The target is a GNAT family N-acetyltransferase from Thalassomonas.

Target sequence: MTTFDEIKINPLTPKQWPEFMRIRLYPDQQRFVPTPEKIRGQFIFERTDKKAPFEIFVIELDNQVAGFFTLVKDVDDYLWFGGFQIDIAFQNAGIGRAVFERLFAFVAKSPEYAGISLNVQYSNKTVIRFYQRMGLSQVAMMKPADEALWLMKISRENILQMVKKSA

Starting minibinder sequence: MEKLSPAQRLLRYRAYRAGDPEYYKKLIRIIRAALKEARREGNKMLIEYLKRMLKKAIEKYKSSIQ

A model of the two together, with the target as the first chain:
């Protein structure tokens, strides 16, 4: 099982675009998340057209790109976590938990962030349960035109409690 | 061109631009439209979420013009 210290999380570098673009999911997973191509398009759009602090973070294990996620600060000072994907070859190795432990440690040391927010499709029960185990709560449901989404959050106060327990 | 619901516009307009009064003004309008829709639908949890978001956006707007 992958632990806190085994993964490296850094902003995507130009040399990593080829590995980023080759990240694979099972077909029934891909329908819940945008493709790497769509995320790259959003990154370029947000950086060149809207000047927003949108960042892609690469998750490395054994010097390989194992996955990625995106972060952007929201108006309520929560970090919006998105696009989270782990390549097929690295799934079921505890990376998801390790990523959230790293995010919690980061937020705990960074008082300008009020917590972590995300959305997840209503039908993605396995991922909803995973987020609940990490301490996130469903706070609202939105119904965009083609599917319902849960908004899930964990406050800084709760993150600090969880980090304290792990110390 | 696909017509976007207020909720969809809010999700797309999440790219935060700290200190920009025009960003906050547009965000406030989007949140108010989403709040009106949520109230019409009786979506109590979303109403509470959007009220908190609106309060934060207004606070940030006021700070950005001082």

All structures and binding outcomes described here come from computation, and none has been measured.

## Design 1: position 45

The first substitution, methionine 45 to tyrosine in the binder's third helix, gives a poorer predicted binder than the starting sequence. Met45 lies against Val139 and Ala140 on a strand of the target, whereas Tyr45 only grazes Val139. A flexible chain can probably settle onto these small hydrophobic residues more easily than a rigid ring can. The starting sequence remains the parent sequence, the one on which the next design is built.

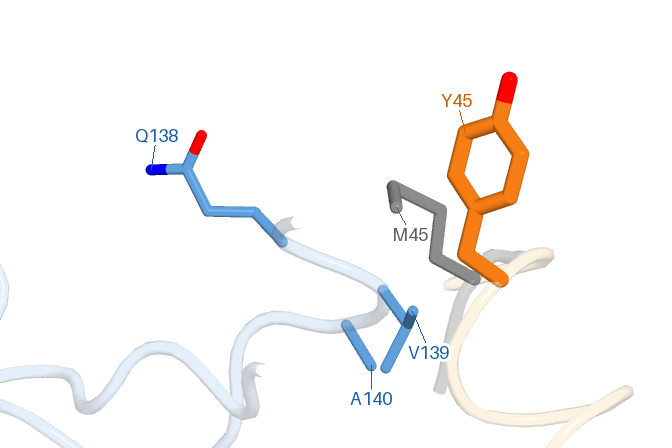
Methionine 45 to tyrosine near target Gln138, Val139 and Ala140, with the old side chain in gray, the new one in orange and the target's residues in blue. Dashes in these pictures mark polar contacts in a single prediction; the text goes by what most predictions agree on, which may be fewer bonds.

## Design 2: position 2

With glutamate 2 to arginine, near the binder's N-terminus, the design is about as good a predicted binder as the parent sequence. Glu2 has no lasting contact with the target. Arg2 forms a salt bridge with target Asp146, while binder Tyr16 loses touch with target Lys73. An ion pair on a loose end may be worth little because it competes with water. Glu2 stays.

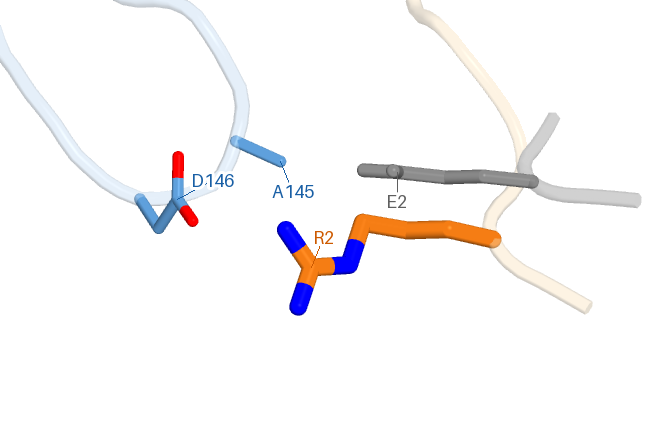
Glutamate 2 to arginine, with target Ala145 and Asp146.

## Design 3: position 46

Leucine 46 to phenylalanine, in the third helix, makes neither a better nor a poorer predicted binder. Leu46 rests on target Ala140 and Met142. The ring keeps Met142 but exchanges Ala140 for Leu151, which looks like an even trade of hydrophobic contacts. The parent sequence keeps its leucine.

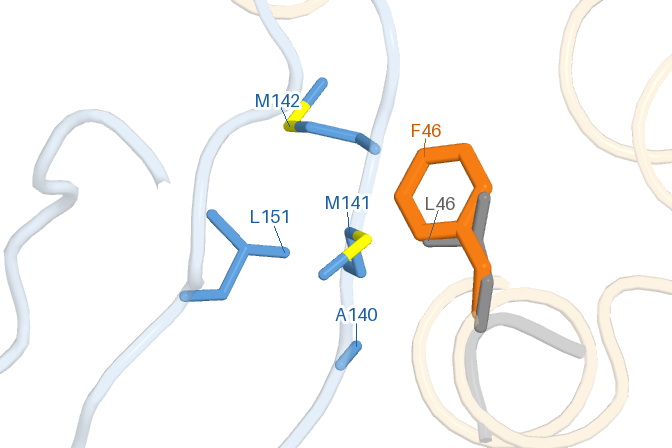
Leucine 46 to phenylalanine, with target Ala140, Met141, Met142 and Leu151.

## Design 4: positions 16 and 17

Two substitutions in the loop after the first helix, tyrosine 16 to histidine and arginine 17 to alanine, yield a comparable predicted binder. Tyr16 touches target Lys73 and Val75, while His16 meets Ala52 instead. Arg17 lies along target Lys50 and hydrogen-bonds to its backbone, and Ala17 gives this up. Arg17 also puts its positive charge beside that lysine's, so relief of repulsion may offset the lost contacts. Neither substitution is kept.

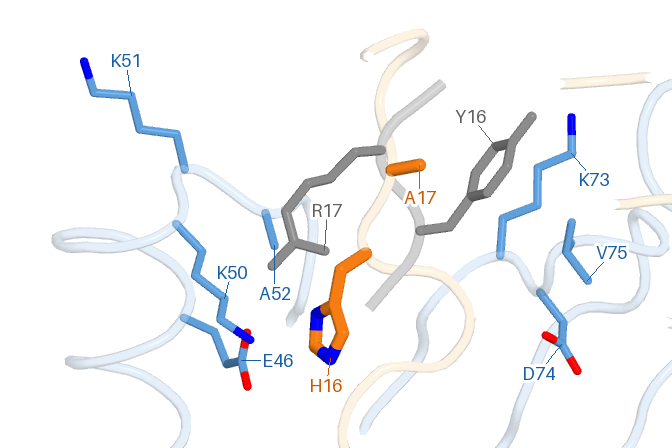
Tyrosine 16 to histidine and arginine 17 to alanine, with target residues including Lys50, Ala52, Lys73 and Val75.

## Design 5: position 7

Changing alanine 7 to tyrosine in the first helix produces a better predicted binder. Ala7 hardly reaches target Met142, but Tyr7 covers both Met142 and Pro144 in the adjoining loop. Aromatic rings pair well with methionine and proline, and burying this nonpolar surface probably explains the gain. It comes even though binder Arg14 stops packing against target Asp74 and binder Arg17 loses its hydrogen bond to the target's Lys50 backbone. This design becomes the parent sequence.

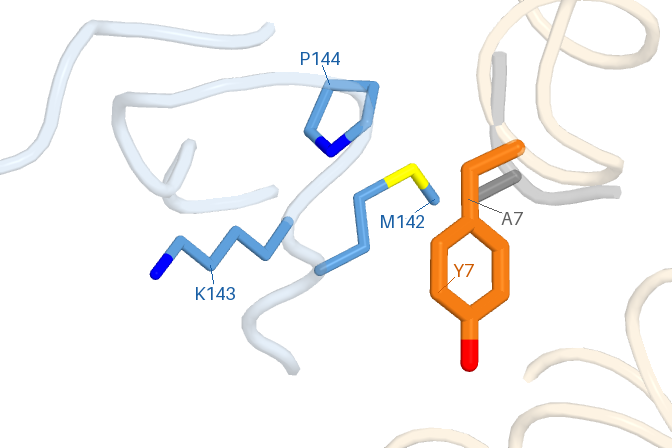
Alanine 7 to tyrosine, with target Met142, Lys143 and Pro144.

## Design 6: positions 12 and 15

The design carrying arginine 12 to glutamate and alanine 15 to tyrosine, both in the first helix, is a better predicted binder than the parent sequence. Position 12 makes no lasting target contact with either residue. Ala15 only brushes target Pro53 and Val72, whereas Tyr15 sits against Phe54 and Val72, a hydrophobic patch formed by a loop and a strand. Binder Arg14 also regains its packing against target Asp74.

The new ring is the more obvious explanation, but the charge reversal at position 12 could act indirectly, and this design cannot separate them. Both substitutions are carried forward.

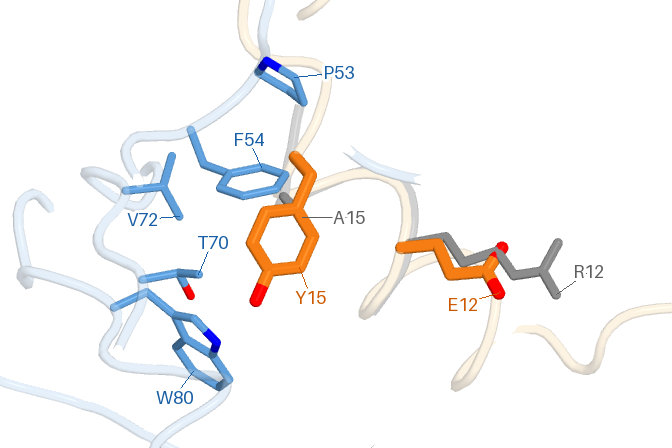
Alanine 15 to tyrosine and arginine 12 to glutamate, with target Pro53, Phe54, Thr70, Val72 and Trp80.

## Design 7: position 15

A poorer predicted binder results from tyrosine 15 to leucine. Leu15 leaves target Phe54 and Val72 and touches Glu46, a charged helix residue that is a poor partner for it. Binder Met53 also loses target Val75 and Asp76. Because only position 15 changes, this comparison supports a role for the tyrosine itself. Hydrophobicity alone seems insufficient, and the patch may need the reach and flat face of a ring. Tyr15 is retained.

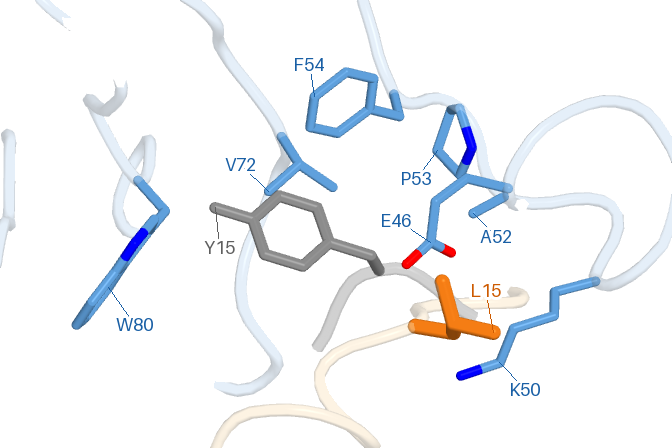
Tyrosine 15 to leucine, with target residues including Glu46, Phe54 and Val72.

## Design 8: positions 7 and 53

Combining tyrosine 7 to phenylalanine with methionine 53 to serine, in the third helix, gives a far poorer predicted binder. Phe7 still covers target Met142 and Pro144, but lacks the contact with Lys143 that Tyr7 makes in the current parent sequence. Met53 lies on target Val75 and Asp76, and Ser53 reaches neither. Binder Arg14 also stops packing against target Asp74. The much shorter side chain at 53 is a plausible cause, though the missing hydroxyl at 7 may contribute. The pair is discarded.

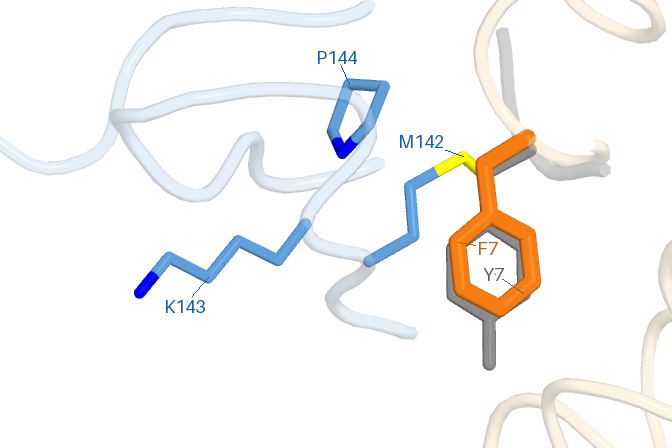
Tyrosine 7 to phenylalanine, with target Met142, Lys143 and Pro144.

## Design 9: positions 14 and 46

With arginine 14 to leucine and leucine 46 to proline, the design is a much poorer predicted binder. It cannot be placed reliably on the target, so there are no new contacts to read. In the parent sequence, Arg14 lies against target Trp80 and forms a salt bridge with Asp74, while Leu46 covers target Ala140 and Met142. Leucine cannot supply the charge, and proline, lacking a backbone NH, tends to disrupt a helix. Either could account for the result, and neither is adopted.

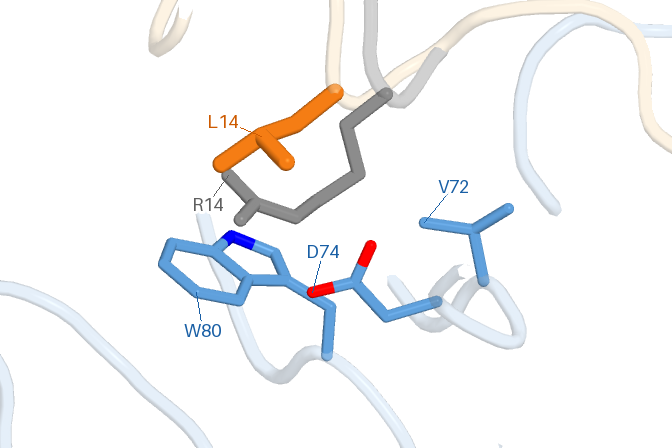
Arginine 14 to leucine, with target Val72, Asp74 and Trp80.

## Design 10: positions 14 and 49

Arginine 14 to tyrosine together with tyrosine 49 to methionine makes a far poorer predicted binder, with no trustworthy bound structure. Tyr14 cannot replace the salt bridge to target Asp74, and Met49 removes the third-helix ring that rests on target Leu151. Both designs lacking Arg14 fare badly, which suggests that it anchors the interface, but each carries another substitution that could be responsible. The parent sequence stands.

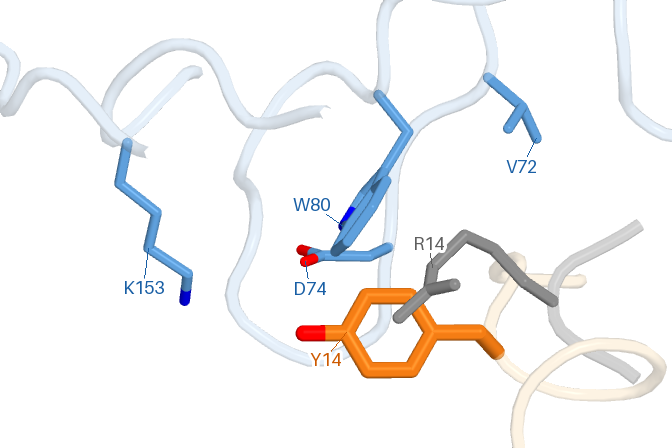
Arginine 14 to tyrosine, with target Val72, Asp74, Trp80 and Lys153.

## Design 11: position 46

On its own, leucine 46 to methionine gives a poorer predicted binder. Met46 holds on to target Met142 but loses Ala140 and, unlike the phenylalanine in design 3, picks up nothing in exchange. The compact, branched leucine seems to fit this stretch of strand better than an unbranched chain, and it stays.

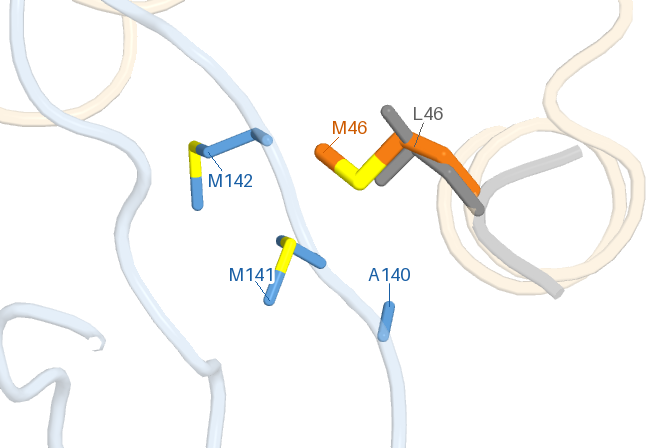
Leucine 46 to methionine, with target Ala140, Met141 and Met142.

## Design 12: position 66

Glutamine 66 to arginine, at the binder's C-terminus, leaves an essentially equivalent predicted binder. Neither residue has a lasting contact with the target, so the added charge apparently has nothing to act on. The substitution is not kept.

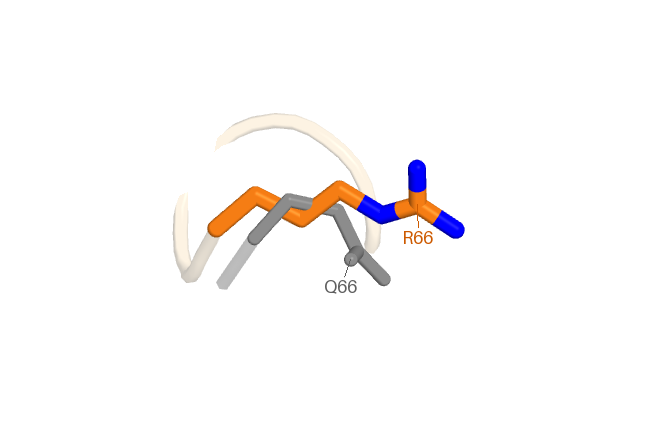
Glutamine 66 to arginine, with no target residue close enough to be drawn.

## Design 13: positions 17 and 53

Arginine 17 to tryptophan, paired with methionine 53 to tyrosine, gives about as good a predicted binder as the parent sequence. In that sequence Arg17 now lies along target Val72, Lys73 and Asp74 and hydrogen-bonds to the Lys73 backbone. Trp17 only skims target Lys51, Ala52 and Pro53. Tyr53 keeps the methionine's contacts with target Val75 and Asp76 and adds packing and a hydrogen bond to Asp74, while binder Lys56 loses target Val75. Gains and losses may cancel, or each may be small. Neither substitution goes forward.

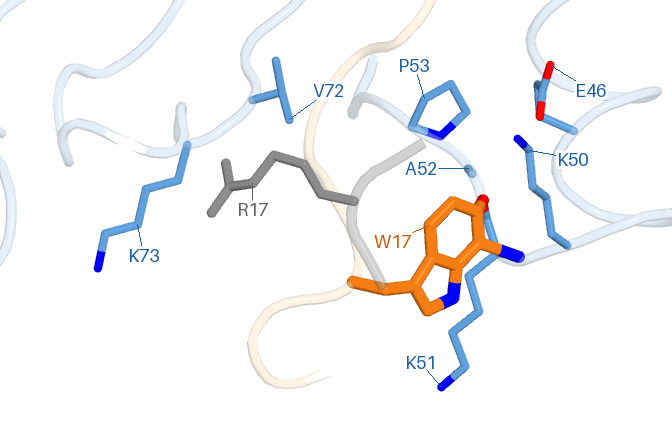
Arginine 17 to tryptophan, with target residues including Lys51, Ala52, Pro53, Val72 and Lys73.

## Design 14: position 46

Leucine 46 to phenylalanine, now made in a sequence containing Tyr7, Glu12 and Tyr15, produces a far poorer predicted binder. Phe46 touches target Ala140 and Met142 just as leucine does. Elsewhere, binder Tyr16 gains target Lys73 and binder Lys56 loses target Val75. These contacts do not explain so large a drop.

One possibility is crowding, since binder Tyr7 now also leans on target Met142. The same substitution is neutral in design 3, so an outcome in one background need not carry over to another. Leu46 remains.

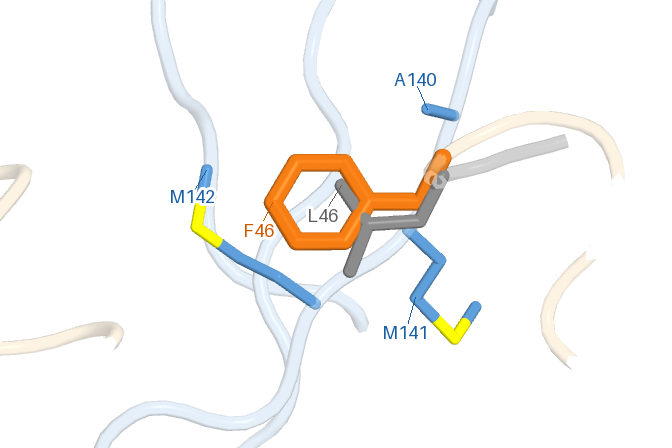
Leucine 46 to phenylalanine, with target Ala140, Met141 and Met142.

## Design 15: position 18

A better predicted binder comes from alanine 18 to glutamine, in the loop after the first helix. Ala18 has no lasting target contact, but Gln18 hydrogen-bonds to the backbone of target Lys73. Glutamine has the length and the amide group to reach a strand's backbone, and this bond probably helps fix the loop against the target. Binder Arg14 loses its packing against target Asp74, a contact that has come and gone before. This design is the new parent sequence.

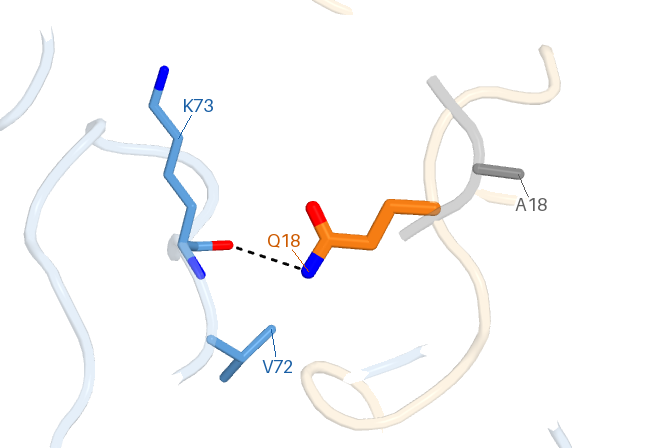
Alanine 18 to glutamine, with target Val72 and Lys73.

## Design 16: positions 17 and 53

With arginine 17 to proline and methionine 53 to glutamine, the design is a better predicted binder. Arg17, which here forms a salt bridge with target Asp49, gives way to a proline that lightly touches target Glu46, Lys51 and Pro53. Gln53 keeps the methionine's contact with target Asp76 but not with Val75, and binder Leu11 gains a contact with target Trp80.

The contacts alone do not clearly explain the gain. Arg17 changes partners from one parent sequence to the next, so it may contribute little, while proline may stiffen the loop. A polar glutamine may also suit the neighboring aspartate. Neither substitution can be credited alone, and both are kept.

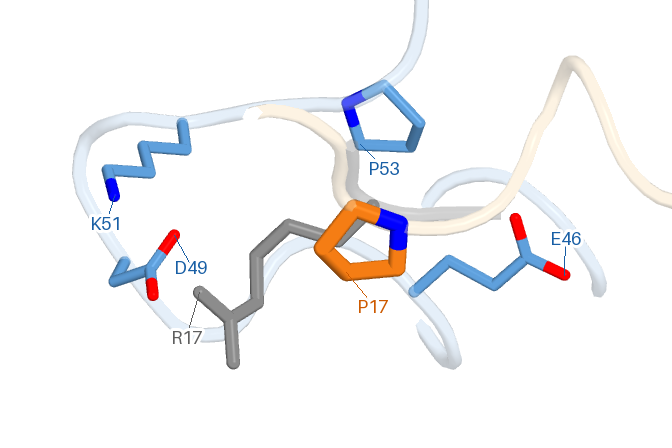
Arginine 17 to proline, with target Glu46, Asp49, Lys51 and Pro53.

## What the predictions favor

Design 16 is the best overall, a far better predicted binder than the starting sequence, with a confidently modelled interface. It differs from the start by Tyr7, Glu12, Tyr15, Pro17, Gln18 and Gln53.

Final sequence: MEKLSPYQRLLEYRYYPQGDPEYYKKLIRIIRAALKEARREGNKMLIEYLKRQLKKAIEKYKSSIQ

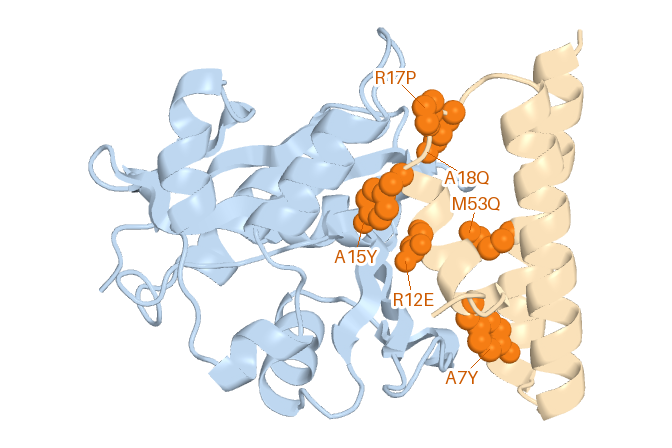
The whole final complex, with the target in pale blue, the binder in pale orange and the side chains that differ from the start as orange spheres.

On the binder's first helix, the predictions favor tyrosines at position 7, over target Met142 and Pro144, and at position 15, against target Phe54 and Val72. Between them, Leu11 touches target Trp80, Met142 and Pro144, and Arg14 lies on target Val72 and Trp80 while pairing with Asp74. That arginine appears worth preserving, although it is never changed alone. In the following loop, the predictions favor glutamine at 18 to bond with the target's Lys73 backbone, and they accept proline at 17.

On the third helix, they favor flexible Met45 and compact Leu46 over the target strand from Val139 to Met142, with Tyr49 against target Ala140 and Leu151. Position 53 seems to need a side chain long enough to reach target Asp76, though that evidence comes only from paired substitutions. Other modelled contacts go untested, including binder Asn43's hydrogen bond to the target's Met141 backbone and binder Lys60's salt bridge with target Asp77.

The predictions argue against tyrosine at 45, leucine at 15, and methionine or, in the later background, phenylalanine at 46. Proline at 46, serine at 53 and the loss of Arg14 or Tyr49 are also suspect, each appearing in a far poorer predicted binder alongside another substitution. Adding arginine at either end of the binder brings no predicted benefit.